Q: How does an antibody grip a surface where greasy leucines and tyrosine rings lie among charged glutamates and exposed loop backbone? That is the problem posed by this site on a helix-turn-helix domain-containing protein from Staphylococcus.

The target sequence is: MIERHKKLIKLFLSNPYTYLSANEIAEYLNVSNRTVRNDIKILNDKFENTIIKSAKSKGYVLNNQ

The starting antibody Fv is: VH: EVQLVESGGGLVQPKGSLKLSCAASGFVFHVSNMNWVRQAPGKGLEWVARILRKSDSYATYYADSVKDRFTISRDDSQSMLYLQMNNLKTEDTAMYYCVRAQLITPDDPTRSYLDYWGQGTLVTVSA VL: DIQMTQSTSSLSASLGDRVTISCRASQDISNFLNWYQQKPDGTVKVLIYYASSLQSGVPSRFSGSGSGTDYSLTISNLEQEDIATYFCQQSYSTLATFGGGTKLEIK

The two are predicted to dock like this:
């Protein structure tokens, strides 16, 4: 697992009830919003489960189920 | 590891002003909601103020006891939280804690708990 | 404002005891009740959030219970390190408020 993906997972685990915008995640990871979106898709596919769920106007949040 | 380090406390006369600072490290400051809590000598804890993250418009909230005298602010580029205290009263004498909030329910900053606390900085208001 | 009352301001107990600290809200706060520990050196940490959820790293001998207006923190098998003052705090209202605290001493 690449270092950027580990940082992304840790960010969500540290903020389990917070909707994080693509901009907020991108700022932390020093990447584009597109890269953030792609990273989240890759992680959800890798775990064969939606571990990070999205809401259109709110951004992304850890799936606590 | 999460660290919150307060500074700027000291001795000040009534009606004076003082600005407290809190340096944050070990977590992603710009996605976190932040608070000030105080404790007068020999007394209990009193919540003072809250400031939300940028995506919640930096909304601010104050206890009635400090409203219109205190201003909470933040600098996300430096990971700093501030409390400007004006028109100080002897009742404002307290240890002031910088505190991070964690949400209990999704996207509801009122529904939160205070998960990391600094060591505090002492403010003494005395004639 | 929602008033939080801890009717017992000071409590003495022996090592190994089961201790219960009470907290009452002036209105229903729907389990939005948190518990904090302040050690004698002044350091504060959260123990319990949302009435009964244990914070990571907190020993399982701590537990929270209650609903509506009445809440409790229970310490089973009291240890020396549990000497502290315990505060409840409601997060139901935008204006957070704390109870007056309960100081726990070991005999």
């Amino acid at each position: 697992m690449i270092e950027r993906h580990k940082k992304l997972i840790k960010l969500f685990l540290s903020n389990p009830y917070t909707y994080l915008s693509a901009n907020e995640i991108a700022e932390y990871l020093n990447v584009s919003n597109r890269t953030v979106r792609n990273d989240i898709k890759i992680l959800n596919d890798k775990f064969e489960n939606t571990i990070i769920k999205s809401a259109k106007s709110k951004g992304y949040v850890l799936n606590n189920q | 590891e999460v660290q919150l380090v307060e500074s700027g406390g000291g001795l000040v006369q009534p009606k004076g002003s003082l600005k407290l600072s809190c340096a944050a490290s070990g977590f992603v400051f710009h996605v976190s909601n932040m608070n000030w809590v105080r404790q007068a000598p020999g007394k209990g804890l009193e919540w003072v103020a809250r400031i939300l993250r940028k995506s919640d418009s930096y909304a601010t909230y104050y206890a009635d006891s400090v409203k219109d005298r205190f201003t909470i602010s933040r600098d996300d580029s430096q990971s700093m939280l501030y409390l400007q205290m004006n028109n100080l009263k002897t009742e404002d004498t307290a240890m002031y804690y910088c505190v991070r909030a964690q949400l209990i329910t999704p996207d509801d900053p009122t529904r939160s708990y205070l998960d990391y606390w600094g060591q505090g900085t002492l403010v003494t208001v005395s004639a | 404002d929602i008033q939080m009352t801890q009717s017992t301001s000071s409590l003495s107990a022996s090592l190994g005891d089961r201790v219960t600290i009470s907290c009452r809200a002036s209105q229903d706060i729907s389990n939005f009740l948190n518990w904090y520990q302040q050690k004698p050196d002044g350091t504060v940490k959260v123990l319990i959030y949302y009435a009964s959820s244990l914070q990571s790293g907190v020993p399982s001998r701590f537990s929270g219970s209650g609903s509506g207006t009445d809440y409790s923190l229970t310490i089973s098998n009291l240890e020396q390190e549990d000497i502290a003052t315990y505060f409840c705090q409601q997060s139901y209202s935008t204006l957070a408020t704390f109870g007056g605290g309960t100081k726990l001493e070991i005999k």

A: It has to bury nonpolar surface without stranding polar groups. All structures and outcomes here, whether gains, losses or ties, are computed rather than measured. Numbering is sequential along each chain. Each candidate is built on and compared with the reference, the best design so far.

Q: Heavy-chain Gln102, in CDR-H3, hydrogen-bonds to the backbone of target Ser14. What does p.Gln102Tyr do?

A: It is predicted to be very harmful. No reliable bound structure emerges. A rigid ring probably cannot place a polar group where the flexible glutamine does.

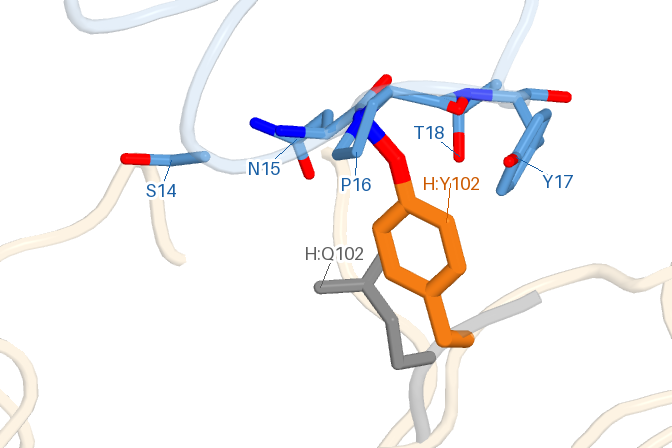
Heavy-chain p.Gln102Tyr near target Ser14 and Asn15, with the old side chain gray, the new one orange and target residues blue. In every panel, a dashed line is a polar contact in that particular model; the discussion ignores those that don't recur across predictions.

Q: In CDR-H1, heavy-chain Val28 rests against target Leu11 and Tyr28. How does p.Val28Met fare?

A: It is inferior by the score. Methionine also reaches target Leu20 and Glu24, but heavy-chain His30, Ser55 and Leu103 lose contacts with target Glu27, Glu24 and Thr18, respectively. The longer side chain may nudge the antibody out of position.

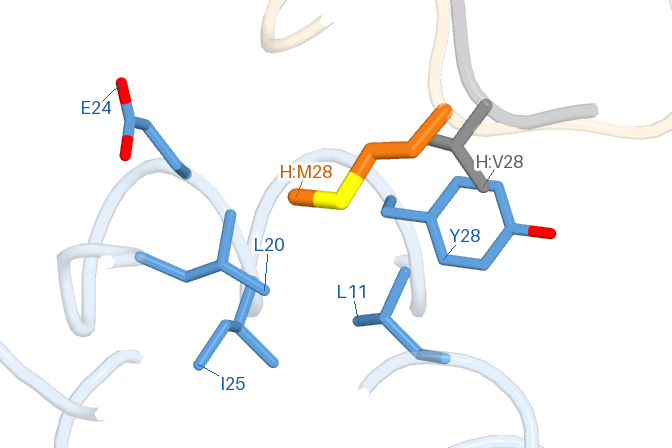
Heavy-chain p.Val28Met with target Leu11, Leu20, Glu24 and Tyr28.

Q: Heavy-chain Ser55, in CDR-H2, hydrogen-bonds to target Glu24. What about p.Ser55Arg?

A: This edit is predicted to be helpful and enters the reference. Arginine hydrogen-bonds to the backbone of target Tyr19, Ser57 and Lys58 and lies against Ser21, Glu24 and Lys58, while heavy-chain Arg53 settles against that glutamate. Its reach and multiple donors likely suit the exposed backbone carbonyls.

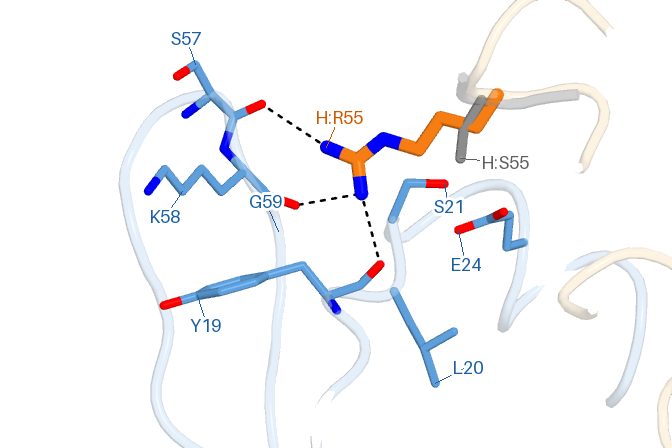
Heavy-chain p.Ser55Arg with target Tyr19, Ser21, Glu24, Ser57 and Lys58.

Q: Nearby, heavy-chain Arg53 forms a salt bridge with target Glu24 and a hydrogen bond to the Tyr19 backbone. What follows from p.Arg53Lys?

A: The candidate is far inferior by the score, and its placement on the target is uncertain. Lysine keeps the charge, but presumably cannot span both partners as arginine's broad guanidinium group does.

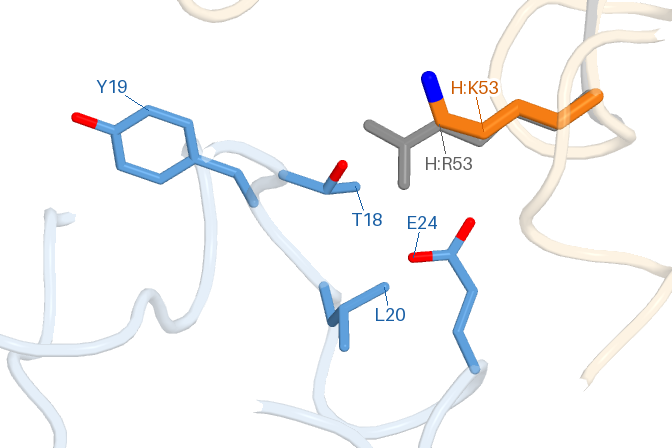
Heavy-chain p.Arg53Lys with target Tyr19 and Glu24.

Q: And p.Arg53Ser, at that same heavy-chain link to target Tyr19 and Glu24?

A: It is predicted to be very harmful, again without a dependable complex. Serine has neither the length nor the charge, which supports a need for arginine itself.

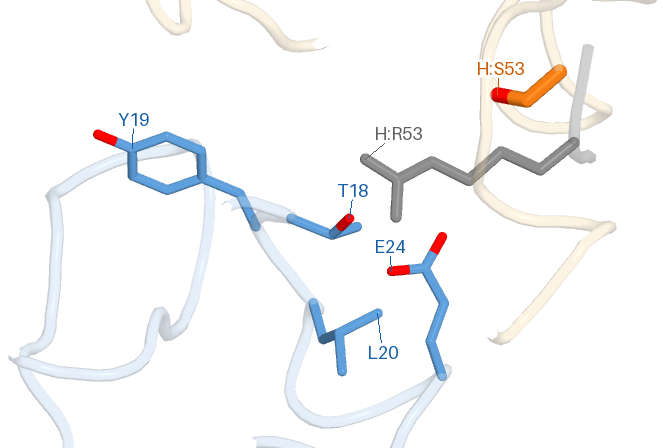
Heavy-chain p.Arg53Ser with target Tyr19 and Glu24.

Q: Heavy-chain Ile104, in CDR-H3, only grazes target Tyr17. What does p.Ile104Asn change?

A: The edit is predicted to be harmless but brings no clear gain, so the reference stands. Asparagine grazes the same ring, suggesting that this position need not be hydrophobic.

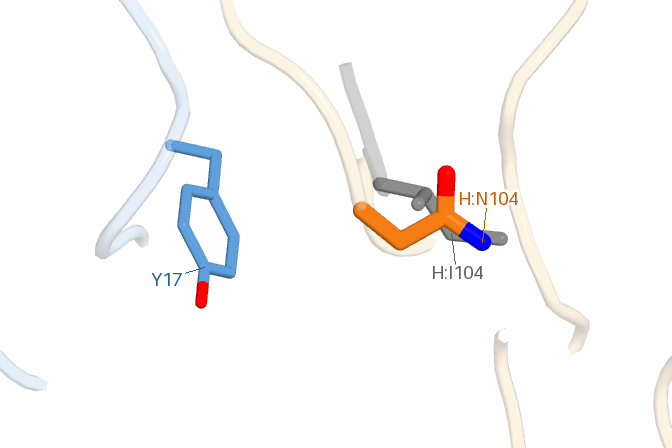
Heavy-chain p.Ile104Asn with target Tyr17.

Q: What if p.Ile104Tyr replaces that heavy-chain isoleucine at the edge of target Tyr17?

A: The result is inferior by the score. The new ring makes hardly any contact. Heavy-chain Pro106 gains a contact with target Val61, but heavy-chain Asp107 loses a salt bridge to target Lys58, so the bulk may shift the loop.

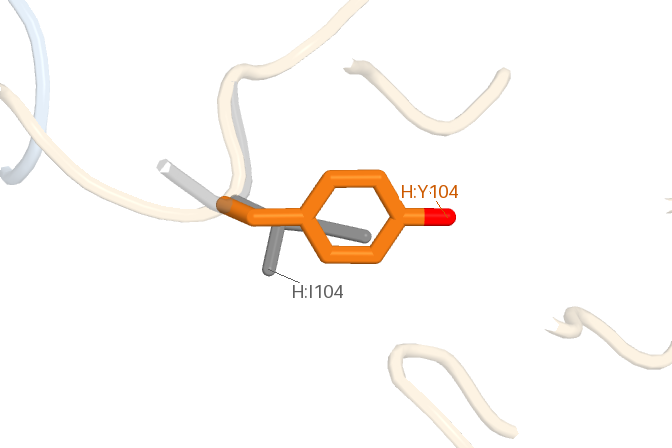
Heavy-chain p.Ile104Tyr, with no target residue close enough to be drawn.

Q: Heavy-chain Val31, in CDR-H1, sits against target Leu20 and Glu24, and heavy-chain Arg53 links target Tyr19 and Glu24. How do p.Val31Ser and p.Arg53Lys perform together?

A: The pair is predicted to be very harmful and yields no trustworthy binding arrangement. The lysine edit does similar damage alone, so the serine's share is unknown.

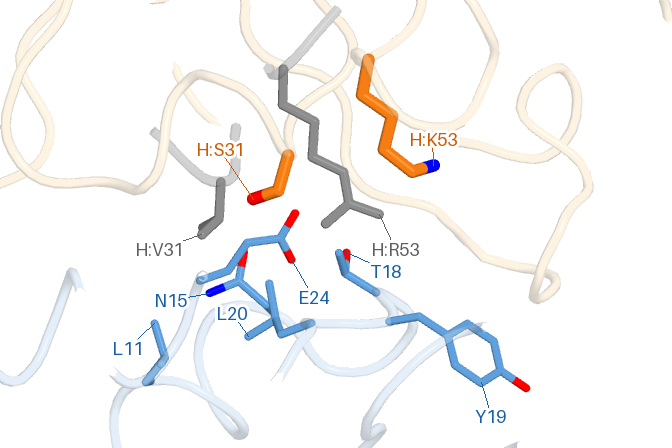
Heavy-chain p.Val31Ser and p.Arg53Lys with target Tyr19, Leu20 and Glu24.

Q: Back at heavy-chain Val28, against target Leu11 and Tyr28, what comes of p.Val28Thr?

A: By the score, it is far inferior. Threonine touches the same residues, so the contacts alone do not explain this. Swapping a methyl for a hydroxyl may strand a polar group in a greasy patch.

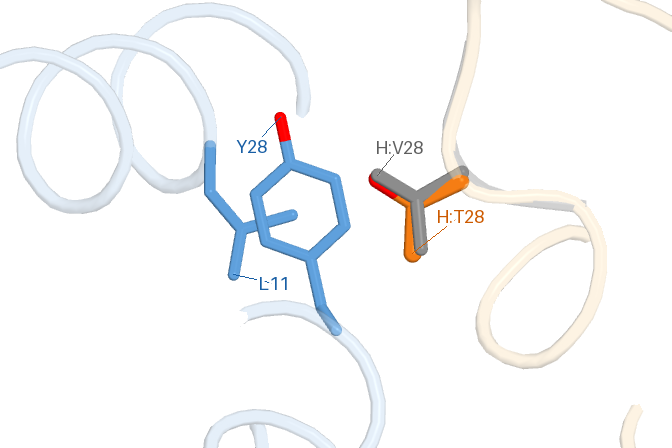
Heavy-chain p.Val28Thr with target Leu11 and Tyr28.

Q: How does p.Val31Phe affect the heavy-chain valine's place against target Leu20 and Glu24?

A: It is predicted to be very harmful. The ring adds target Leu11, and heavy-chain Arg55 gains a salt bridge to target Glu24. However, heavy-chain Val28 loses that leucine and heavy-chain His30 loses its hold on the glutamate. Phenylalanine seems to crowd out its neighbors.

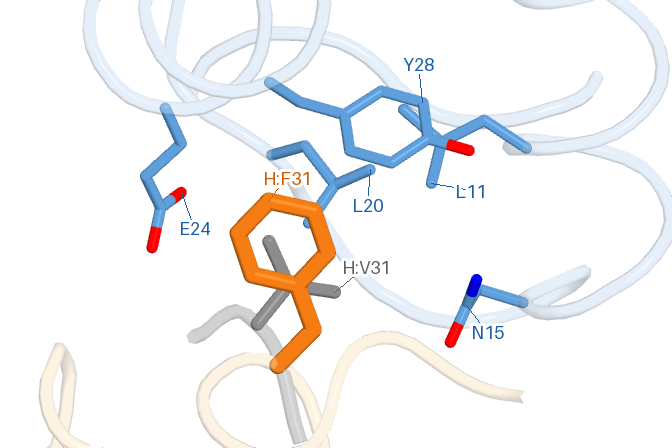
Heavy-chain p.Val31Phe with target Leu11, Leu20 and Glu24.

Q: What about p.Val28Ser, where the heavy-chain valine meets target Leu11 and Tyr28?

A: This candidate is far inferior by the score. Serine keeps the tyrosine contact but no longer reaches the leucine. Together with threonine and methionine, it suggests a need for something compact and nonpolar.

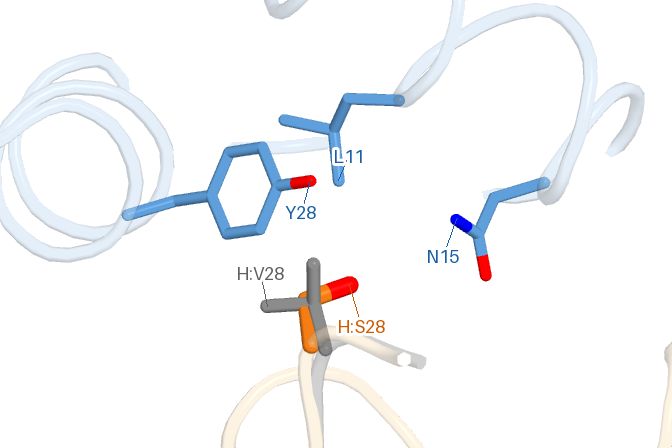
Heavy-chain p.Val28Ser with target Leu11 and Tyr28.

Q: Heavy-chain His30 touches target Glu24, Glu27 and Tyr28 and hydrogen-bonds to the Glu24 backbone. Heavy-chain Val31 touches target Leu20 and Glu24. What do p.His30Phe and p.Val31Ile do together?

A: They are predicted to be helpful, and both join the reference. Each keeps its neighbors, though the histidine's hydrogen bond disappears. Heavy-chain Arg55 gains a salt bridge to target Glu24, while heavy-chain Arg53 lies less snugly against it. Fuller nonpolar coverage of the helix may explain the gain, but neither edit can be credited alone.

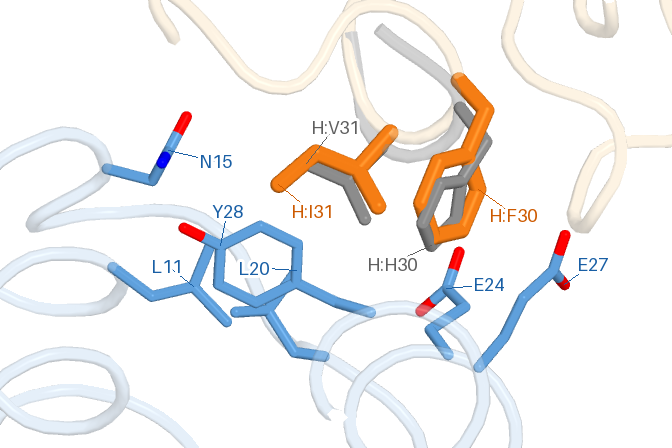
Heavy-chain p.His30Phe and p.Val31Ile with target Leu20, Glu24, Glu27 and Tyr28.

Q: Heavy-chain Ile31 now meets target Leu20 and Glu24, while heavy-chain Arg55 bonds to that glutamate and the target's Tyr19, Ser57 and Lys58 backbone. What about p.Ile31Tyr with p.Arg55Tyr?

A: The combination is far inferior by the score, with no credible docked structure. Crowding at heavy-chain position 31 and loss of the arginine's bonds could each contribute.

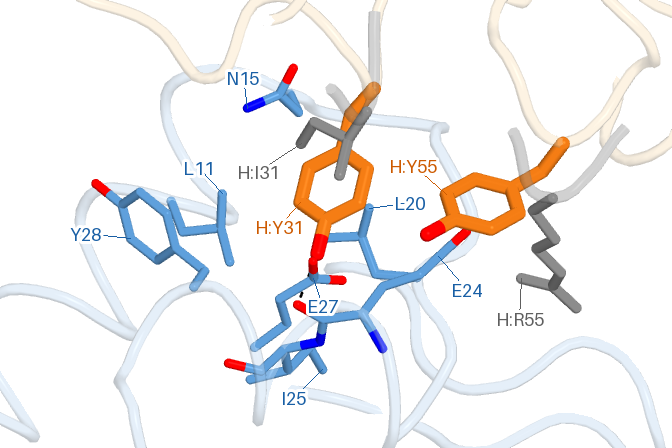
Heavy-chain p.Ile31Tyr and p.Arg55Tyr with target Leu11, Leu20 and Glu24.

Q: And p.Ile31His, at the heavy-chain contact with target Leu20 and Glu24?

A: It is predicted to be very harmful, leaving the binding mode unresolved. A flat, polar ring probably fits poorly where a branched aliphatic side chain sits.

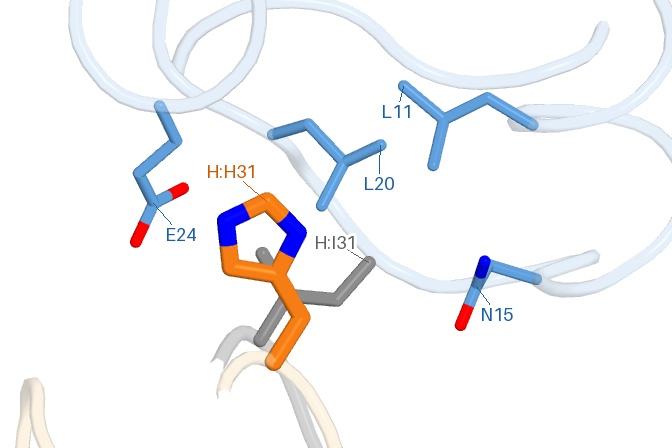
Heavy-chain p.Ile31His with target Leu11, Leu20 and Glu24.

Q: Heavy-chain Ile104 still just brushes target Tyr17. What does p.Ile104Ser do?

A: The candidate is superior by the score and becomes the reference. Serine itself makes little contact, but heavy-chain Pro106 shifts from target Tyr19 to Tyr17, and heavy-chain Asp107 forms a backbone-to-backbone hydrogen bond with target Tyr17. A small residue may let the loop settle, consistent with asparagine's tie and tyrosine's loss.

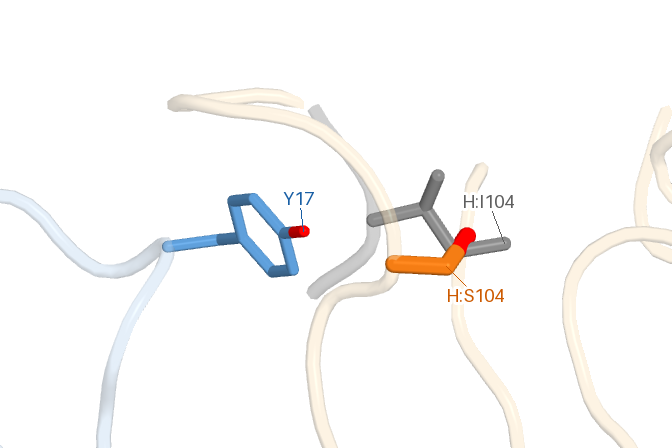
Heavy-chain p.Ile104Ser with target Tyr17.

Q: Heavy-chain Arg55 ties target Glu24 to the backbone of Tyr19, Ser57 and Lys58. How does p.Arg55Pro compare?

A: The edit is predicted to be very harmful. Only a contact with target Glu24 remains. Proline has no charge or hydrogen-bond donor, which likely accounts for the drop.

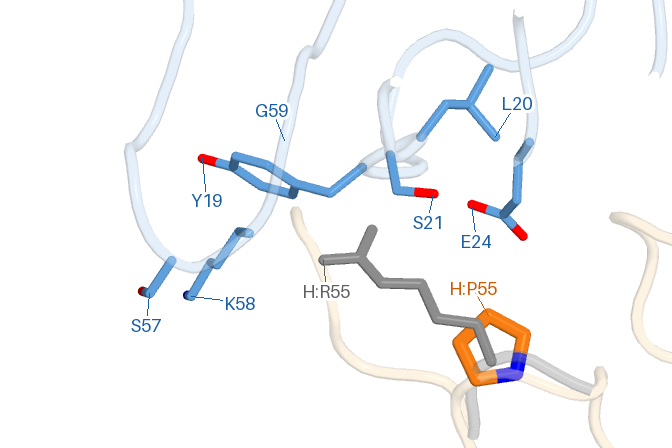
Heavy-chain p.Arg55Pro with target Tyr19, Glu24, Ser57 and Lys58.

Q: Heavy-chain Leu103, in CDR-H3, lies against target Tyr17 and Thr18. What follows from p.Leu103Pro?

A: It is predicted to be helpful and is carried forward. Proline keeps both contacts. Heavy-chain Pro106 gains a backbone hydrogen bond to target Tyr19, heavy-chain Pro109 meets that tyrosine, and light-chain framework Tyr49 reaches target Tyr17. Heavy-chain Asp107 gives up its contacts with target Tyr17, Tyr19 and Lys58. The constrained backbone may favor a loop shape that fits the tyrosines better.

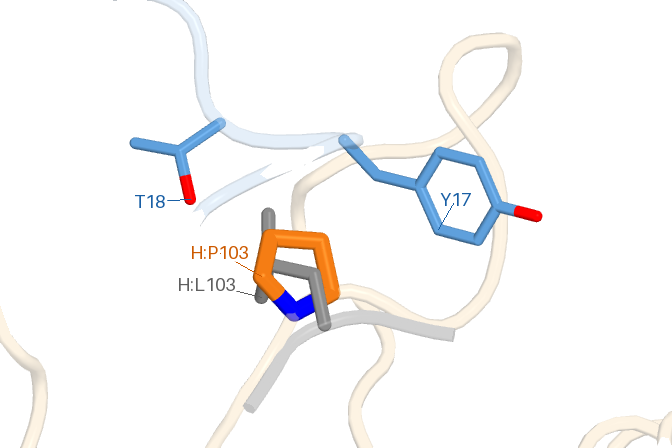
Heavy-chain p.Leu103Pro with target Tyr17 and Thr18.

Q: What does p.Ile31Tyr do alone, where the heavy-chain isoleucine touches target Leu20 and Glu24?

A: It is far inferior by the score, and no convincing complex forms in the prediction. As with phenylalanine and histidine, a ring appears to be the wrong shape here.

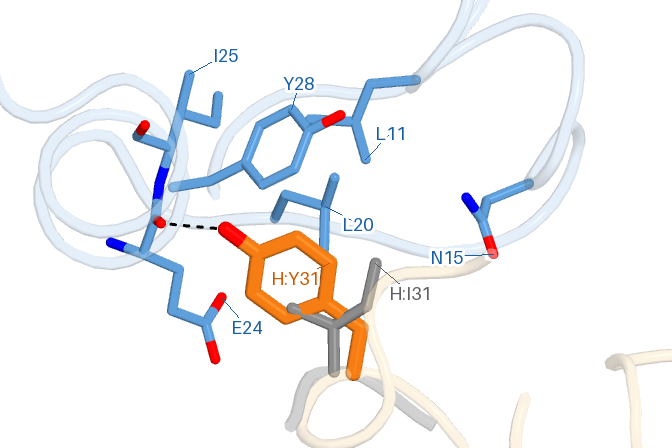
Heavy-chain p.Ile31Tyr with target Leu11, Leu20 and Glu24.

Q: Which design is best overall?

A: It is the reference carrying heavy-chain p.His30Phe, p.Val31Ile, p.Ser55Arg, p.Leu103Pro and p.Ile104Ser. It is far superior to the start by the score, and its interface is predicted with confidence.

Its sequence is: VH: EVQLVESGGGLVQPKGSLKLSCAASGFVFFISNMNWVRQAPGKGLEWVARILRKRDSYATYYADSVKDRFTISRDDSQSMLYLQMNNLKTEDTAMYYCVRAQPSTPDDPTRSYLDYWGQGTLVTVSA VL: DIQMTQSTSSLSASLGDRVTISCRASQDISNFLNWYQQKPDGTVKVLIYYASSLQSGVPSRFSGSGSGTDYSLTISNLEQEDIATYFCQQSYSTLATFGGGTKLEIK

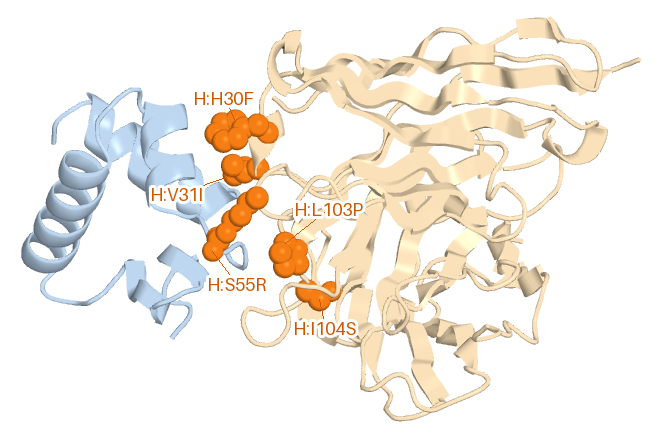
The whole final complex, with the target pale blue, the binder pale orange and side chains that differ from the start as orange spheres.

Q: What does this target want from a binder?

A: Over the target's helices, the predictions favor compact nonpolar side chains: heavy-chain Val28 against target Leu11 and Tyr28, and heavy-chain Ile31 against target Leu20 and Glu24. Heavy-chain Phe30, favored as a pair with Ile31, covers target Glu24, Glu27 and Tyr28.

For the polar part, they favor arginines at heavy-chain positions 53 and 55, each joining target Glu24 to loop backbone, and heavy-chain Gln102 at the backbone of target Ser14. Around target Tyr17 and Tyr19, they favor a CDR-H3 with Pro103, Pro106, Pro109 and a small residue at 104, supported by light-chain Tyr49.

In the heavy chain, they argue against polar or longer side chains at 28, aromatic rings at 31, tyrosine at 102 or 104, and giving up either arginine, even for lysine at 53.